Antibody Fv variants against a Rathayibacter DUF7882 protein

One helical arginine stood out in the binding site on this DUF7882 domain-containing protein from Rathayibacter. Both antibody chains met it in the starting design, through a salt bridge, hydrogen bonds and aromatic packing. All structures and binding effects described here were computed, not measured.

Target sequence: MGALIFGAWRRRIEFDDRTLSHVRTAVGMRISRGVPFRLTWRTLHEAEYRSHAILVQPAALLEYRFDDSRLVVLNRLWLHELLRPGLGRDMVVTDEPRGIRRSDGTDPPASSQAP

Starting design: VH: EVQLVESGGGLVQPGGSLRLSCAASGFTFSDYAMNWVRQAPGKGLEWVGEILLKSNGSTTHYAESVKGRFTISRDDSKNSLYLQMNSLKTEDTAVYYCARLPNYTSDFGDPDQDIEPWGQGTTVTVSS VL: DIVMTQTPLSLSVTPGQPASISCKSSQSFVPYRGITFINWVLQKPGQSPQRLIYEASNRDSGVPDRFSGSGSGTDFTLKISRVEAEDVGVYYCMQSLGNYTFGQGTKLEIK

Predicted structure:
């Protein structure tokens, strides 16, 4: 499990490495443009989702800690979703959108792809 | 006037090494992911790899055919992109281009994201 | 890697006549919010490549309306309704969903 370390108190926000790689890329783009934004994500606790948010300013103290140093192939649909213009100053960490059908030519039902 | 200029190509023997450079001007280089693309004689385009923004940690990604042998780096203070090529093979013979490729930022609404400049290329020949 | 396969590899067209270039992918693309990251790129003789079509069917700024892109799944097509002399060059399809991969290219010539 990787993590985003945020702020002077070093709050640890856990993401798997694949999610963290995409979050780092999207956050870096927003920081390079100098615009504050709200990062929102969910966690599962006792079978219920809890929503979390932080305000990210361009000067924010951010550190990305990966479990595995191996890089993943970026999913540019996921980056597009994280950076979607219609979200304004929000960045919502979603599940990874699927852009490729399974190699056997079948797709599982949408409910079976939910995390 | 967005411009990319490659240099450092030449003749090298199999197993040798070569370092290519790309000088960028006319845009804020540090705000963009950069790519290397190659074209073997009489063949089509082949993506070699990318390097992301400094704010993204300058993360690199490579085509499988070059992974472990090629290293992309950037120096934002010099507006320069580099390709270090090691363990060269005859199959690596190509014109090498630096470029900005279509990516996730095209929908970001930044006019500079719609410009996809390519350099003129530099020739690498790997031959005994 | 997603392999992109173009047909034909070359074609010769009388000016004013239509042209069609096919691109097939080794994996089936699934649109998300209507987006499929398939691009068409033209390399004119002696020039750097330039993008013509993005997201399978959207023309880039300044691209004439005689160019159109279509397709879904594994099958994508670039059509030129009336070929003009300035359209000569090599056309590539390219996927930009993950790591970039190009088709082999289609050389368009005037007959």
């Amino acid at each position: 499990m990787g993590a985003l370390i945020f702020g002077a108190w070093r709050r640890r926000i856990e993401f798997d490495d694949r999610t963290l790689s995409h979050v780092r890329t999207a956050v870096g783009m927003r920081i390079s443009r100098g615009v504050p934004f709200r990062l929102t994500w969910r966690t599962l606790h006792e079978a219920e989702y809890r929503s979390h948010a932080i305000l990210v300013q361009p000067a924010a103290l951010l550190e990305y800690r990966f479990d595995d140093s191996r890089l993943v192939v970026l999913n540019r649909l996921w980056l597009h979703e994280l950076l979607r213009p219609g979200l304004g100053r929000d960045m919502v960490v979603t599940d990874e959108p699927r852009g490729i059908r399974r190699s056997d030519g079948t797709d599982p039902p949408a409910s079976s792809q939910a995390p | 006037e967005v411009q990319l200029v490659e240099s450092g190509g030449g003749l090298v023997q199999p197993g040798g090494s070569l370092r290519l450079s790309c000088a960028a001007s006319g845009f804020t280089f540090s705000d963009y992911a950069m790519n290397w693309v190659r074209q073997a004689p009489g063949k089509g385009l082949e993506w070699v790899g990318e390097i992301l923004l400094k704010s993204n940690g300058s993360t690199t990604h490579y085509a499988e055919s070059v992974k472990g042998r090629f290293t992309i780096s950037r120096d934002d203070s010099k507006n320069s992109l580099y390709l270090q090529m090691n363990s060269l093979k005859t199959e690596d013979t190509a014109v090498y281009y630096c470029a900005r490729l279509p990516n996730y930022t095209s929908d970001f609404g930044d006019p500079d994201q719609d410009i996809e400049p390519w350099g003129q290329g530099t020739t690498v020949t790997v031959s005994s | 890697d997603i392999v992109m396969t173009q047909t034909p590899l070359s074609l010769s067209v009388t000016p004013g006549q239509p042209a069609s270039i096919s691109c097939k992918s080794s994996q089936s693309f699934v649109p998300y919010r209507g987006i499929t990251f398939i691009n068409w790129v033209l390399q004119k003789p002696g020039q750097s490549p330039q993008r013509l079509i993005y997201e399978a069917s959207n023309r880039d700024s300044g691209v004439p309306d005689r160019f159109s892109g279509s397709g879904s799944g594994t099958d994508f097509t670039l059509k030129i309704s009336r070929v003009e002399a300035e359209d000569v060059g090599v056309y590539y399809c390219m996927q930009s969903l993950g790591n970039y991969t190009f088709g082999q290219g289609t050389k368009l010539e005037i007959k």

HC and LC mark the binder's heavy and light chains, and residues without a prefix belong to the target. Numbering is sequential along each chain. The arginine, R76, paired with HC E50, while HC loops covered M29 and LC loops lay along L77, E81 and G99 to R101. The starting design served as the first working design.

1. With F to L at LC position 29 and R to M at LC position 33, predicted affinity fell sharply. LC F29 had rested against I100, and LC R33 had formed a salt bridge with E81. Leucine offers less surface and methionine no charge, so either could have been responsible. The mutant could not be placed reliably on the target.

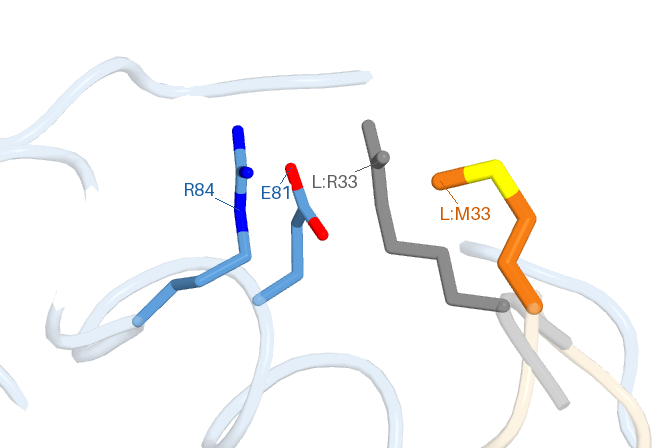
R to M at LC position 33, overlaid on the earlier pose near E81 and R84, with the old side chain gray, the new orange and the target blue. Here and below, any dashes link polar atoms that lie close in one sampled model; the discussion ignores those that don't recur across predictions.

2. Combining T to Y at HC position 105, D to Y at HC position 107 and Y to T at LC position 32 made binding far less likely, by the model. The original residues had touched M29, hydrogen-bonded to H80, and covered L77, E81 and P97, respectively. No dependable complex emerged to show which substitution mattered.

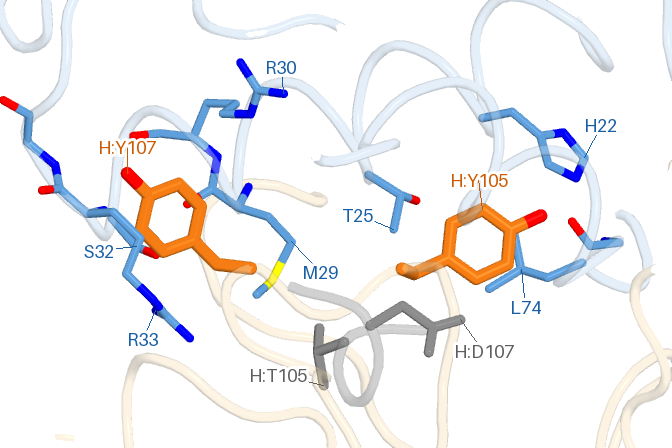
T to Y at HC position 105 and D to Y at HC position 107, overlaid on the earlier pose near M29 and R33.

3. For T to F at HC position 105, Y to L at LC position 32 and F to V at LC position 37, predicted affinity was much lower. LC F37 had lain against R76, L77 and H80. Removing two LC rings around L77 may have left gaps, or the new HC ring may have crowded M29, but the mutant's placement was uncertain.

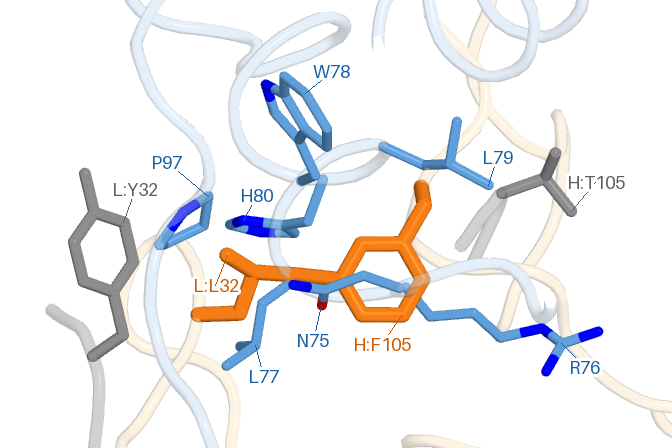
Y to L at LC position 32 and T to F at HC position 105, overlaid on the earlier pose near L77, L79 and H80.

4. After A to W at HC position 33 and N to Y at HC position 103, predicted affinity rose. The alanine had made no steady contact, whereas tryptophan reached T25, M29, L74 and L79. The asparagine had only grazed R76, whereas tyrosine settled against M29. Fuller burial of this largely nonpolar patch probably helped, and both substitutions entered the working design.

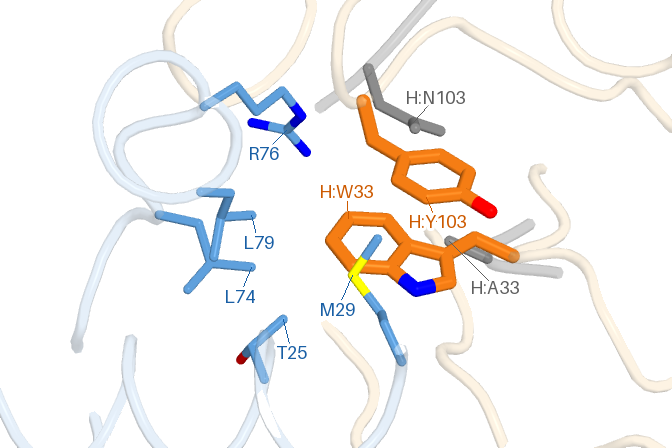
A to W at HC position 33 and N to Y at HC position 103, with T25, M29, L74, R76 and L79.

5. On its own, Y to T at LC position 32 gave higher predicted affinity. Threonine gave up contacts with E81, P97 and Q113, kept L77, and hydrogen-bonded to the R98 backbone, which may suit a short polar side chain. It was carried forward. This pointed to the HC tyrosines as the trouble in mutant 2, although the background differed.

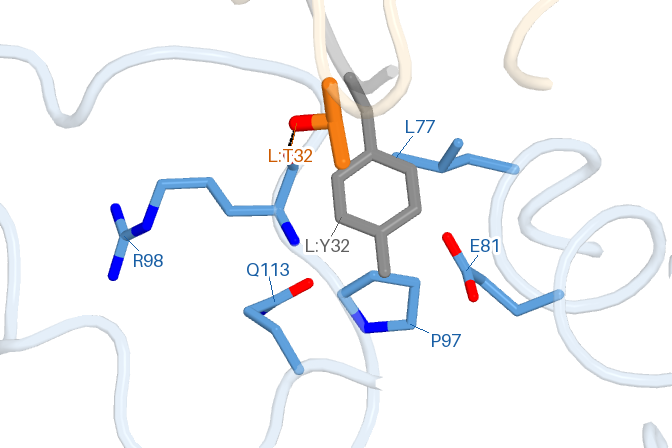
Y to T at LC position 32, with L77, E81, P97, R98 and Q113.

6. The mutant with G to Q at LC position 98 and N to M at LC position 99 was far less likely to bind, by the model. The glycine's backbone hydrogen bond to R76 disappeared, and glutamine leaned on V73, which methionine now only brushed. A new backbone bond from LC S96 to R76 apparently did not compensate for disturbing this loop.

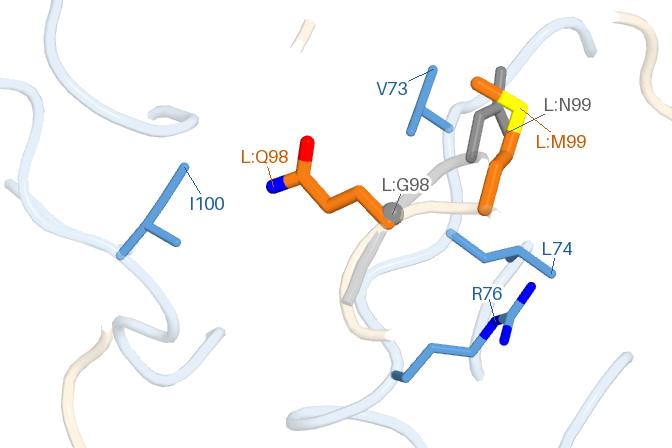
G to Q at LC position 98 and N to M at LC position 99, with V73 and R76.

7. Substituting R to V at LC position 33 sent predicted affinity far lower. Arginine had paired with E81 despite the like charge of R84 nearby. Valine is short and neutral, so loss of that salt bridge was a plausible cause, though no trustworthy structure confirmed it.

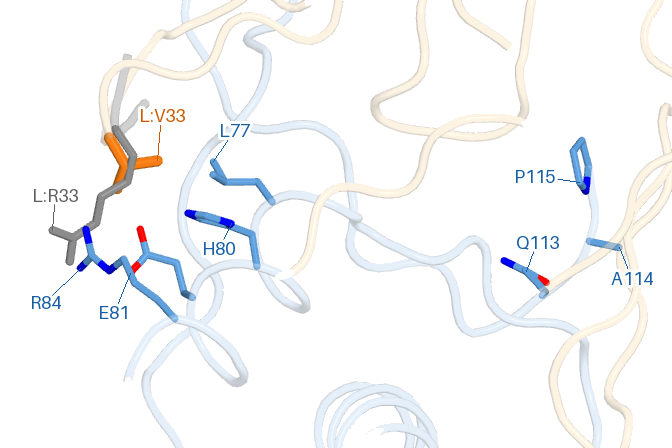
R to V at LC position 33, with H80, E81 and R84.

8. With R to Y at LC position 33, predicted affinity fell steeply, and the binding geometry was unresolved. Tyrosine has bulk and can donate a hydrogen bond, but neither seemed to replace a positive charge beside E81.

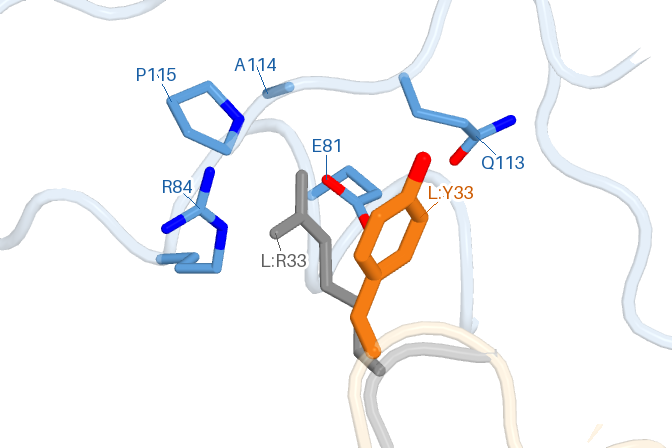
R to Y at LC position 33, overlaid on the earlier pose near E81 and R84.

9. Pairing F to D at HC position 108 with R to P at LC position 33 left predicted affinity much lower. The phenylalanine had covered L83 and L87, poor partners for a charged aspartate. Proline could not pair with E81 and may have strained its loop. The complex was too uncertain to separate these effects.

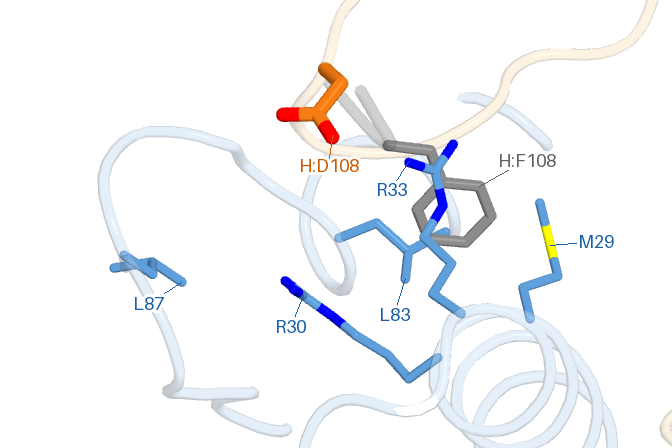
F to D at HC position 108, with R33, L83 and L87.

10. The single substitution N to D at LC position 99 made the mutant much less likely to bind, by the model. Asparagine had sat against V73. Aspartate is nearly the same shape, which suggested a cost for burying charge there, but the model offered no reliable arrangement to inspect.

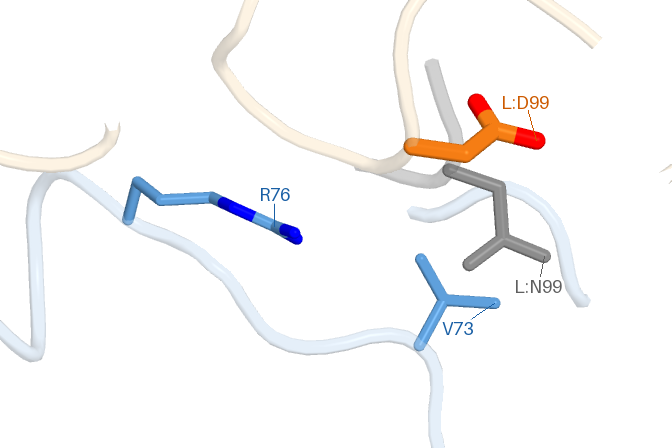
N to D at LC position 99, with V73 and R76.

11. When L to Y at HC position 53 came with T to W at LC position 32 and G to W at LC position 98, predicted affinity fell a long way. The replaced residues had contacted M29, L77 and R98, and R76, respectively. Large rings may have overfilled these sites, though the mutant had no settled placement.

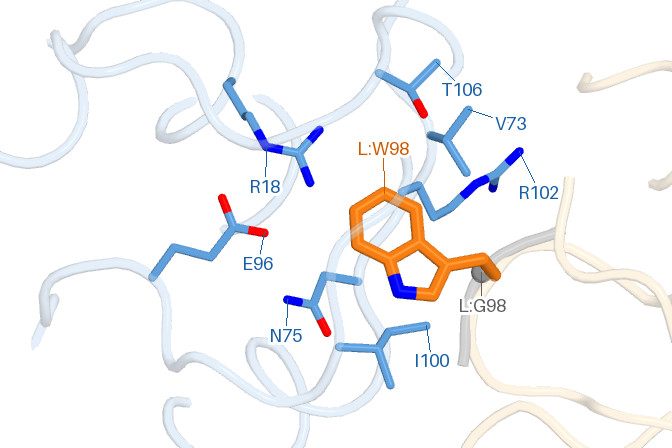
G to W at LC position 98, with V73, N75 and I100.

12. For R to F at LC position 33, predicted affinity was far lower, and no convincing complex formed in the model. Phenylalanine, like valine and tyrosine, could not preserve the E81 salt bridge, strengthening the inference that charge mattered here.

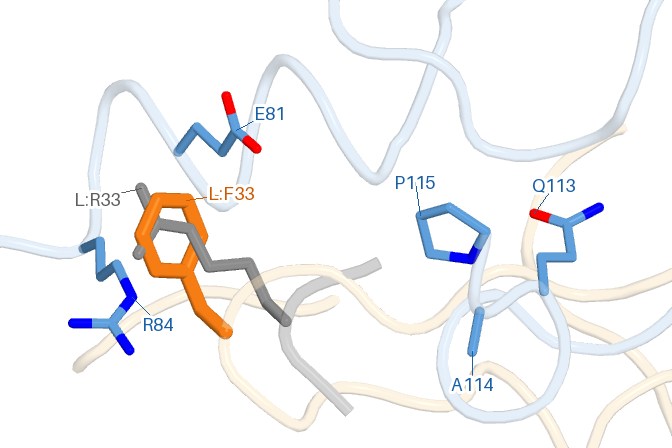
R to F at LC position 33, with E81 and R84.

13. Changing F to V at HC position 108 left predicted affinity about the same. Valine kept the L83 contact and lost L87, so a smaller nonpolar residue appeared sufficient. The working design retained phenylalanine.

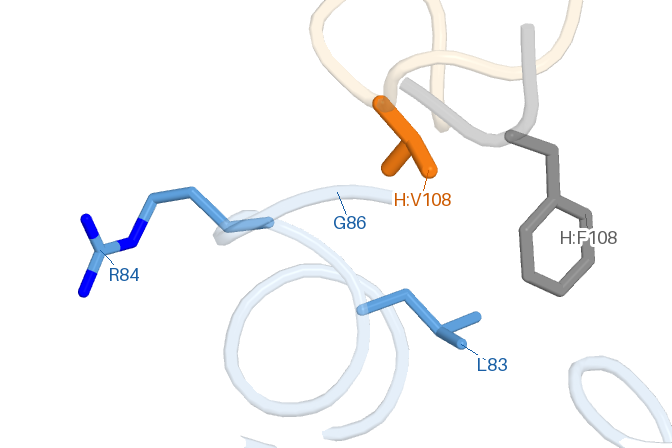
F to V at HC position 108, with the old binder overlaid on the new pose near L83, R84 and G86.

14. Together, T to E at HC position 59, Y to N at HC position 103 and S to V at LC position 28 gave higher predicted affinity. Glutamate replaced a hydrogen bond to R24 with a salt bridge and touched L71. Valine kept the backbone bond to R101 and added packing against R101 and S103. The restored asparagine left M29, hinting that the tyrosine from mutant 4 was dispensable. All three joined the working design, their separate shares unknown.

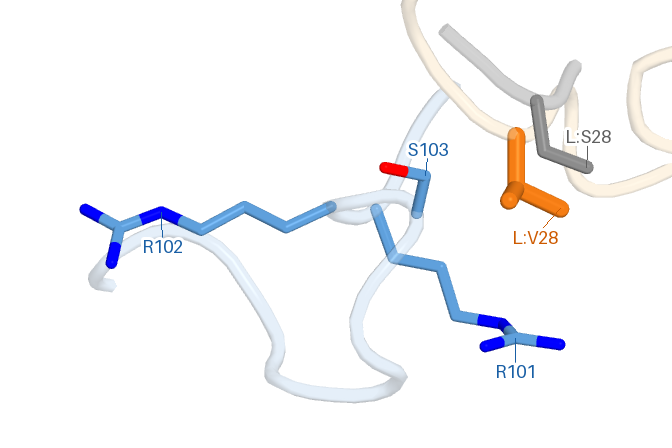
S to V at LC position 28, with R101, R102 and S103.

15. Following L to Y at HC position 52, predicted affinity fell. Leucine had scarcely reached T25 and L74, while tyrosine pressed against L74 and hydrogen-bonded to its backbone. However, HC W33 lost T25 and HC S55 lost G28, so the ring may have cost its neighbours more than the added contacts returned.

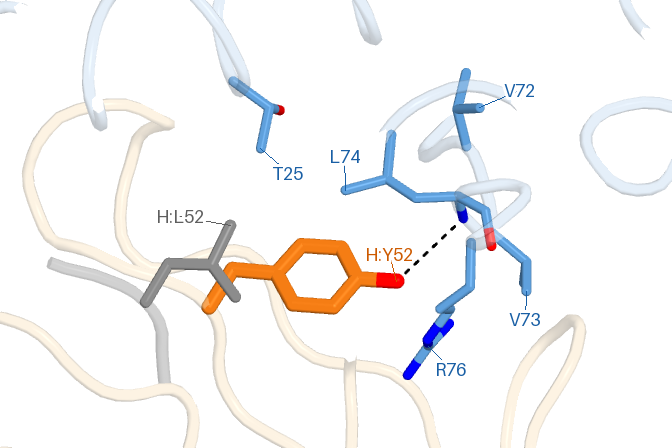
L to Y at HC position 52, with T25, V72, L74 and R76.

Mutant 14 was the best overall, with a confidently modelled interface and far higher predicted affinity than the start. It differed from the start by HC W33, HC E59, LC V28 and LC T32.

Final design: VH: EVQLVESGGGLVQPGGSLRLSCAASGFTFSDYWMNWVRQAPGKGLEWVGEILLKSNGSETHYAESVKGRFTISRDDSKNSLYLQMNSLKTEDTAVYYCARLPNYTSDFGDPDQDIEPWGQGTTVTVSS VL: DIVMTQTPLSLSVTPGQPASISCKSSQVFVPTRGITFINWVLQKPGQSPQRLIYEASNRDSGVPDRFSGSGSGTDFTLKISRVEAEDVGVYYCMQSLGNYTFGQGTKLEIK

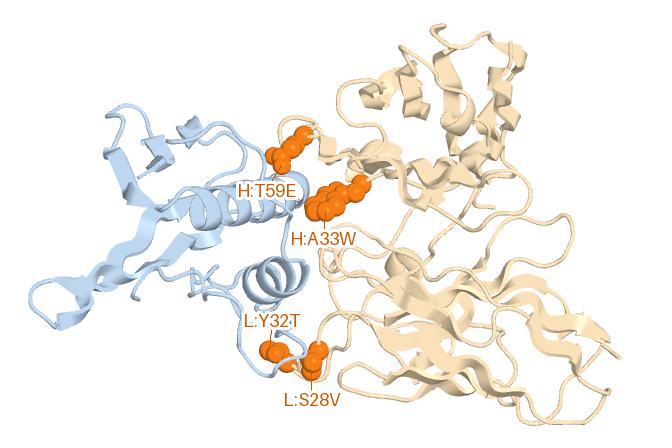
The final complex, with the target pale blue, the binder pale orange and side chains that differ from the start as orange spheres.

The predictions favored a binder with matched charges: HC E50 at R76, HC E59 at R24 and, best supported, LC R33 at E81. They favored a short, polar threonine at LC position 32 and, within combined substitutions, tryptophan at HC position 33 over the M29 patch and valine at LC position 28 beside R101. HC position 108 accepted either phenylalanine or valine. The changes to avoid, by the model, were neutral residues at LC position 33, a bulky ring at HC position 52, and added bulk or negative charge in the LC G98 and LC N99 loop beside V73 and R76.